# Fitting a minibinder to a Methylorubrum synthase

An arginine on a target helix is the most distinctive residue of this site, its long, charged side chain set among prolines, leucines and alanines. The target is a putative (5-formylfuran-3-yl)methyl phosphate synthase from Methylorubrum extorquens, and the binder is a 102-residue minibinder. All structures here are computed rather than measured, so every effect on binding is a prediction.

Target sequence: MSDIVSISSARPRLLVSVRGPDEALTALRAGADLIDAKDPERGALGALPPETVRAIVAGVGGRAVTSAVAGDGTGREIAAAIATIAATGVDFIKIAVGGADDAALAEAAAQAPGRVIGVLFAEDDVAEDGPARLAAAGFVGAMIDTRGKSGTTLTSLMAAPQLAAFVAGCRTHGLMSGLAGSLGLGDIPVLARLDPDYLGFRGGLCRASDRRQALDGARVAQAVEAMRAGPRADAA

Starting binder sequence: SDEDVQYLIEVINELMDEAQDLVERAEKLIRSGNPEEAEYLAEEATRLITLIKFIIEYADHLAEKGDPELAEKLQEYIDRATEILTELQDALSKLKEILEKQ

At the start, the binder's first helix places D4 and Y7 against the target's arginine, R193. Its second helix presents T50, L51, F54, E57, Y58 and H61. Each candidate is made from the running best, initially this starting design.

## The edge beside P161 and R193

Assume H61F is introduced on the second helix, where the binder's histidine rests against target P161. Is binding predicted to drop?

No, it is predicted to stay level, and the mutation is not kept. F61 still meets P161, as suits a flat ring beside a proline. Binder Y7, L8 and E10 gain contacts, while D4 loses its salt bridge to target R193 and L51 leaves target G186. These shifts may offset one another.

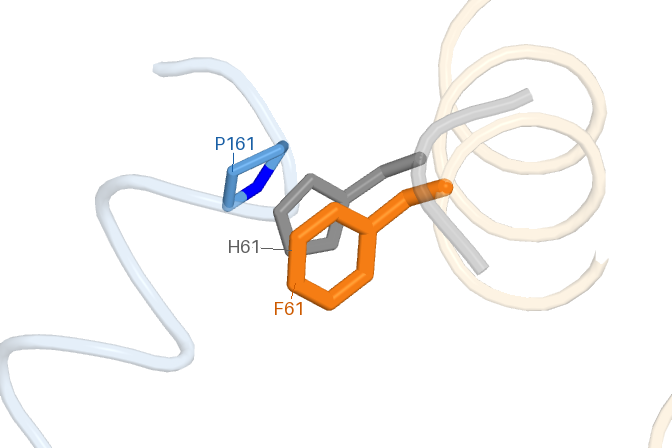
H61F is shown beside target P161, with the old side chain in gray, the new one in orange and the target in blue. Only one of the repeated predictions is pictured each time, with dashes for its possible hydrogen bonds; some don't hold up in repeat predictions, and the text doesn't count them.

Binder L62, next along the helix, has no steady contact with the target. Is L62Y expected to hurt or help binding?

Neither, in the prediction, so leucine stays. The tyrosine only grazes target R193. Binder E57 and Y58 gain hydrogen bonds to the target backbone, but Y7 loses one and D4 loses its salt bridge. The larger ring probably buries too little surface to matter.

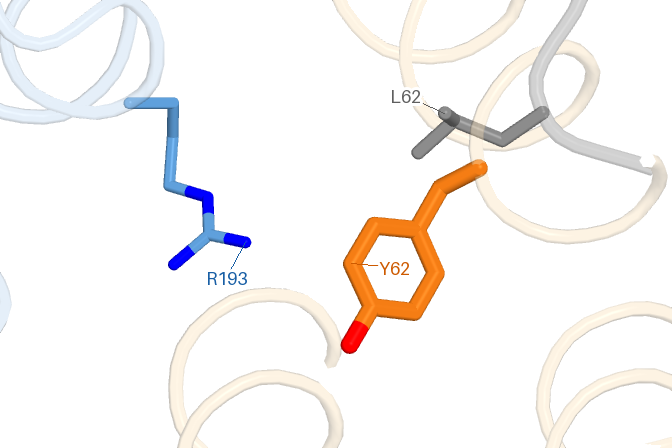
L62Y is shown with target R193.

H61W puts a larger, double ring in place of the histidine that touches target P161. Is this candidate predicted to bind worse than the running best?

No, the two are computed to be comparable, and the running best is unchanged. W61 reaches target A164 as well as P161, but binder L51 loses touch with target G186 and D187. Extra coverage here may come at the expense of packing farther along the helix.

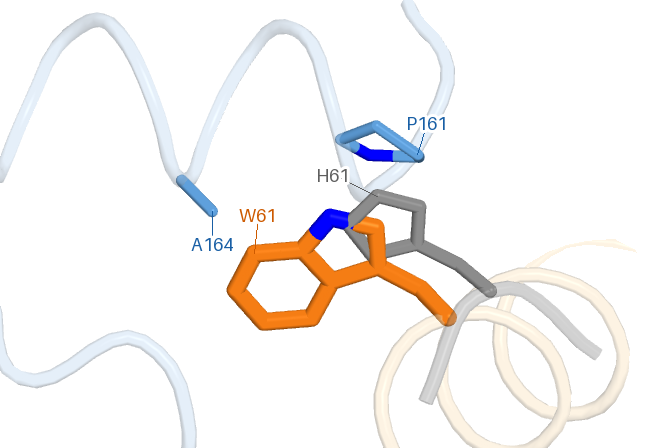
H61W is shown with target P161 and A164.

Would H61Y, which replaces the same histidine against target P161 with tyrosine, strengthen the binder's predicted grip?

Yes, it strengthens modelled binding and is carried forward. Y61 lies against P161, while binder Y7 loses its hydrogen bond to the backbone of target P189. Since phenylalanine and tryptophan bring no gain, a larger aromatic ring alone seems insufficient. Tyrosine's hydroxyl may suit a partly exposed edge, though no new contact accounts for the improvement.

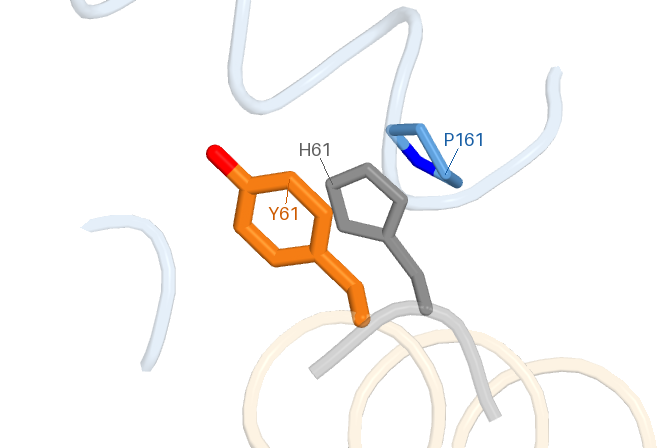
H61Y is shown with target P161.

## The second helix around T50 and K53

Binder K53 makes no steady target contact, and K53Q removes its positive charge. Is this candidate predicted to bind less or more avidly than the running best?

About equally avidly, by the prediction, so it is set aside. Glutamine also stays clear of the target, which suggests that lysine's charge contributes little here.

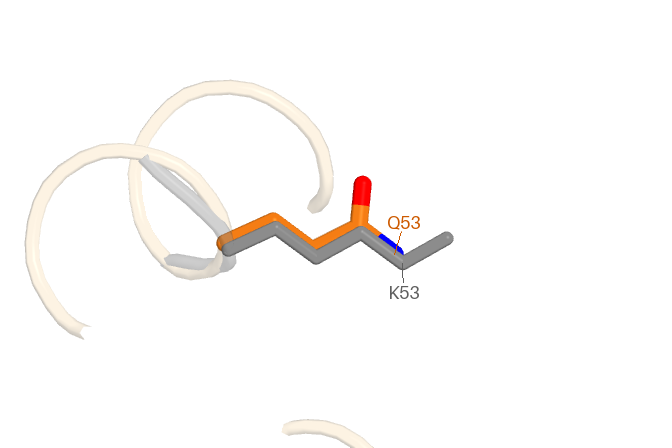
K53Q is shown, with no target residue near enough to draw.

Suppose T50N is introduced where the binder's threonine sits against target T155 and S156. Is binding predicted to fall?

No, it is predicted to hold steady, and threonine remains. N50 merely brushes S156, while binder E3 reaches target A235 and Y7 regains its hydrogen bond to the P189 backbone. Either these gains compensate, or threonine's packing is a modest part of the interface.

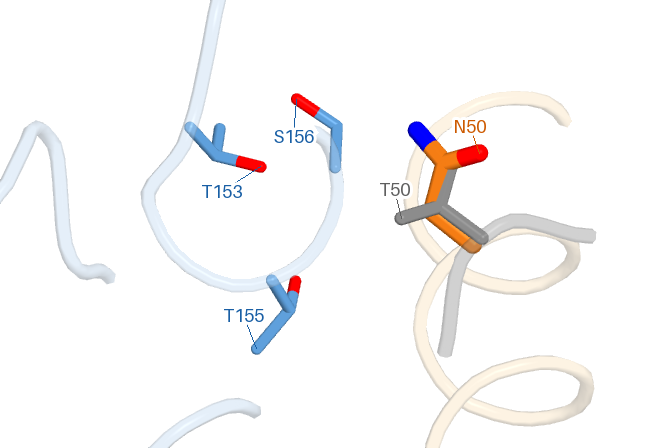
T50N is shown with target T153, T155 and S156.

K53H replaces the binder lysine that has no steady target partner with a shorter, mostly neutral ring. Does it hurt or help predicted binding?

Neither, and the running best stands. H53 finds no partner either. Binder Y61 extends its contact to target A164, apparently too small a change to count on its own.

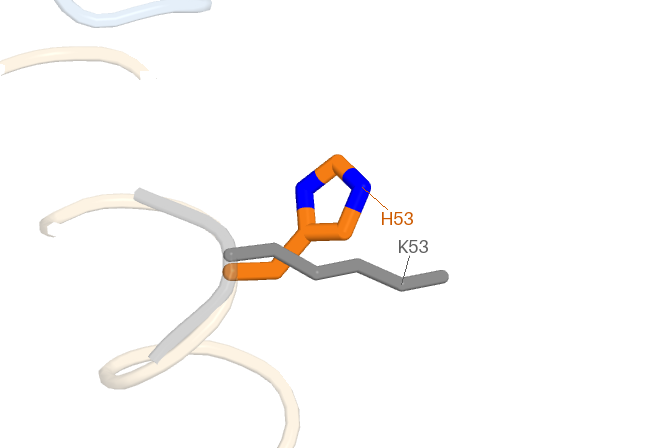
K53H is shown, with no target residue close enough to appear.

K53R keeps the positive charge at this same noncontacting position. Is the candidate expected to bind worse than the running best?

No, it is predicted to bind better and becomes the running best. R53 itself has no steady target contact, but binder F54 now reaches target L194, and Y61 reaches target A164. The benefit may be indirect, perhaps through how the helix settles. Because the A164 contact also appears with K53H, the added nonpolar packing at L194 is the likelier contributor.

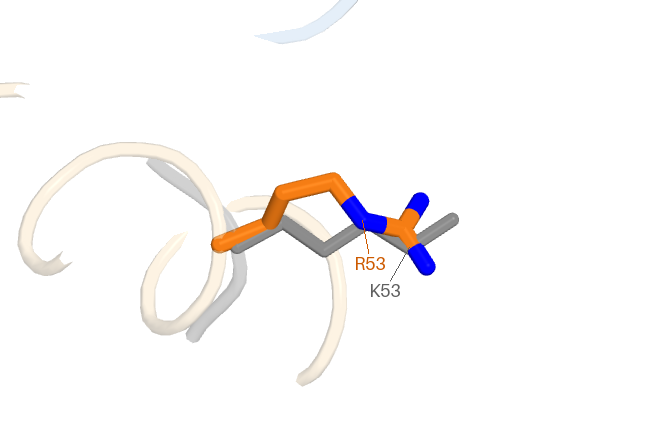
K53R is shown, with no target residue within drawing range.

## The nonpolar patch around V190 and L194

Binder Y7 lies against target R193 and P231. Binder Y58 touches target A160, R193 and L194 and hydrogen-bonds to the R193 backbone. Would Y7W and Y58E together strengthen the modelled grip?

No, the predicted grip is far weaker, and both tyrosines stay. W7 spreads over target A192, R193, P231 and R232. E58 forms a salt bridge with R193 but gives up the tyrosine's packing and hydrogen bond. Binder F54 also loses target L191 and L194, and E57 loses its hydrogen bond to target A160. A charge pair may be a poor substitute for a ring on this nonpolar surface, although neither mutation is tested alone.

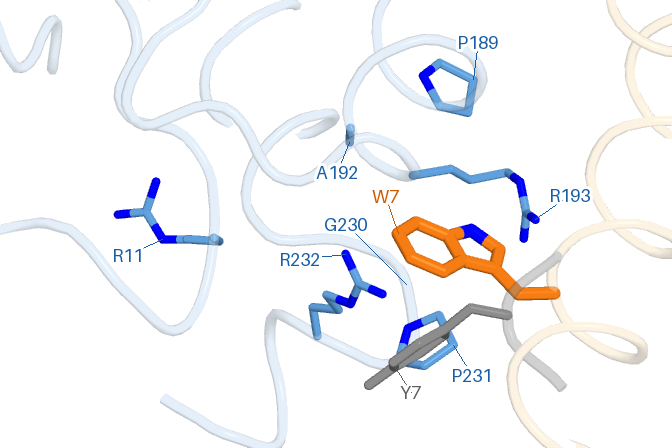
Y7W is shown with target residues including A192, R193, P231 and R232.

On the first helix, binder V11 touches target P189. On the second, F54 nestles among target T155, A159, A160, L163, V190, L191 and L194. Is a candidate with V11M and F54H predicted to bind less or more avidly?

Far less avidly, by the prediction, and the pair is dropped. The binder cannot be placed reliably, so its new contacts are unknown. A smaller, polar histidine plausibly fills the hydrophobic pocket poorly, but the longer methionine could also crowd P189. The two effects cannot be separated.

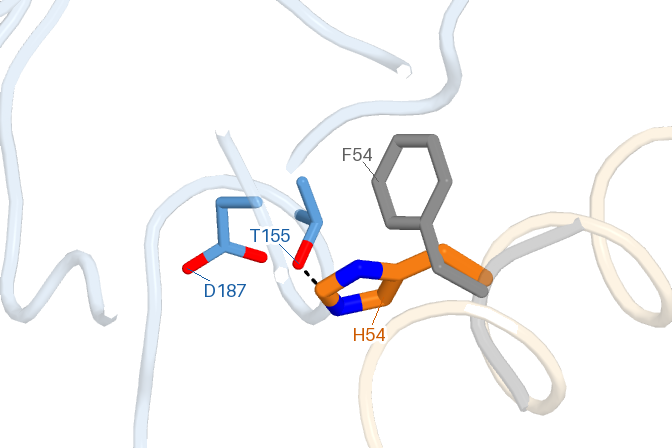
F54H is shown with target T155 and D187, with the old binder laid onto the new pose.

Assume V11T is introduced alone, swapping a methyl for a hydroxyl on the binder valine that meets target P189. Is binding predicted to drop?

No, it is predicted to rise, and the mutation joins the running best. T11 keeps P189 and adds target V190. Threonine preserves valine's compact, branched shape and may sit more snugly here. No hydrogen bond to the target appears, so the hydroxyl's role is uncertain.

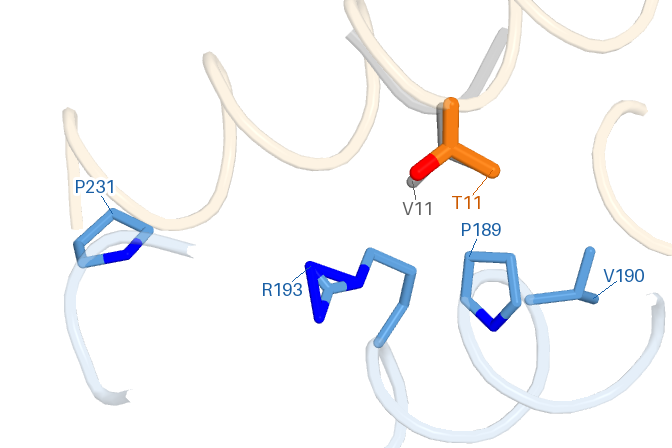
V11T is shown with target P189, V190, R193 and P231.

## The glutamates facing A160 and P231

Binder E57 rests on target A159 and hydrogen-bonds to the backbone of A160. Is E57N expected to hurt or help binding?

It hurts predicted binding badly and is not kept. No dependable arrangement of the complex emerges. Target A160 lies at the start of a helix, where free backbone NH groups generally welcome a negative charge. Asparagine is neutral and shorter, so it may fail to reach or hold that spot.

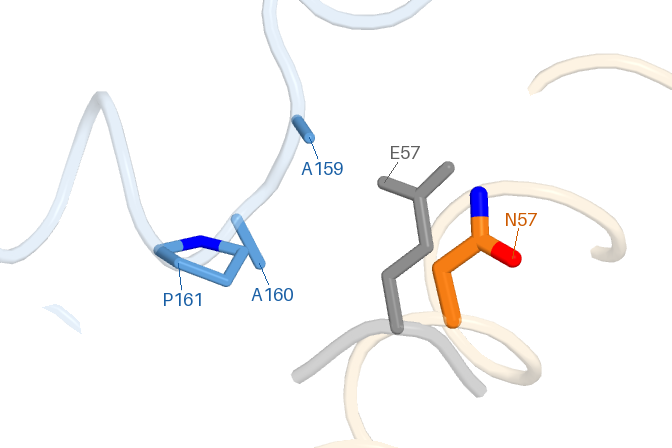
E57N is shown with target A159, A160 and P161.

E57F puts a nonpolar ring in place of that glutamate beside target A159 and A160. Is this candidate predicted to bind worse than the running best?

Yes, far worse, so E57 stays. Again the binder's placement is too uncertain to read contacts from. Phenylalanine offers bulk but cannot replace the hydrogen bond. Together, the two substitutions suggest that this position needs glutamate's combination of reach and charge.

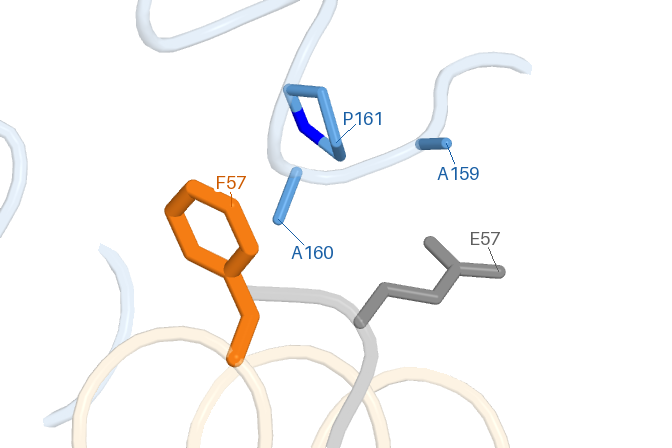
E57F is shown with target A159, A160 and P161.

Binder E3, near the start of the first helix, leans on target P231. Would E3W tighten the predicted grip?

No, it greatly weakens computed binding, and glutamate is retained. W3 only skims P231. Binder D4 and Y7 gain polar contacts, but L8 loses target R193, T11 loses target V190, and F54 loses target L194. The bulky ring may shift the binder away from its central packing.

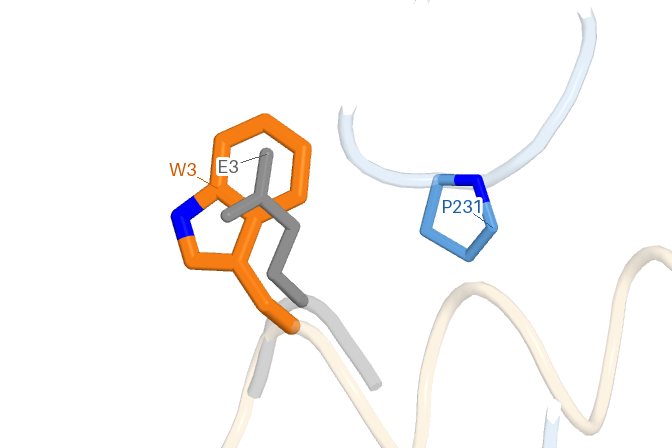
E3W is shown with target P231.

## The interface as a whole

The best design overall is the V11T candidate, which also carries K53R and H61Y. It is predicted to bind far better than the start, with moderate confidence in its modelled interface.

Final binder sequence: SDEDVQYLIETINELMDEAQDLVERAEKLIRSGNPEEAEYLAEEATRLITLIRFIIEYADYLAEKGDPELAEKLQEYIDRATEILTELQDALSKLKEILEKQ

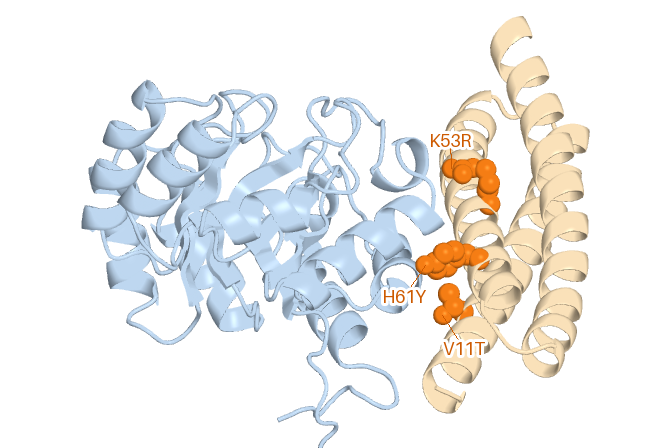
The final complex is shown with the target in pale blue, the binder in pale orange and the side chains that differ from the start as orange spheres.

The predictions favor an aromatic center, with binder F54 among target L163, V190, L191 and L194, and binder Y7 and Y58 against target R193. The evidence for these three comes from contacts and paired mutations. Beside them, the predictions favor glutamate at binder position 57 to meet the target's A160 backbone, tyrosine at 61 against target P161, and a compact threonine at 11 against target P189 and V190. Arginine is preferred at 53, apparently indirectly, while positions 50 and 62 tolerate the changes tried.

The predictions argue against replacing binder E57, placing tryptophan at position 3, or making either paired change that puts a polar residue at 54 or 58. Added contacts at the rim do not appear to make up for lost packing on the target's nonpolar patch.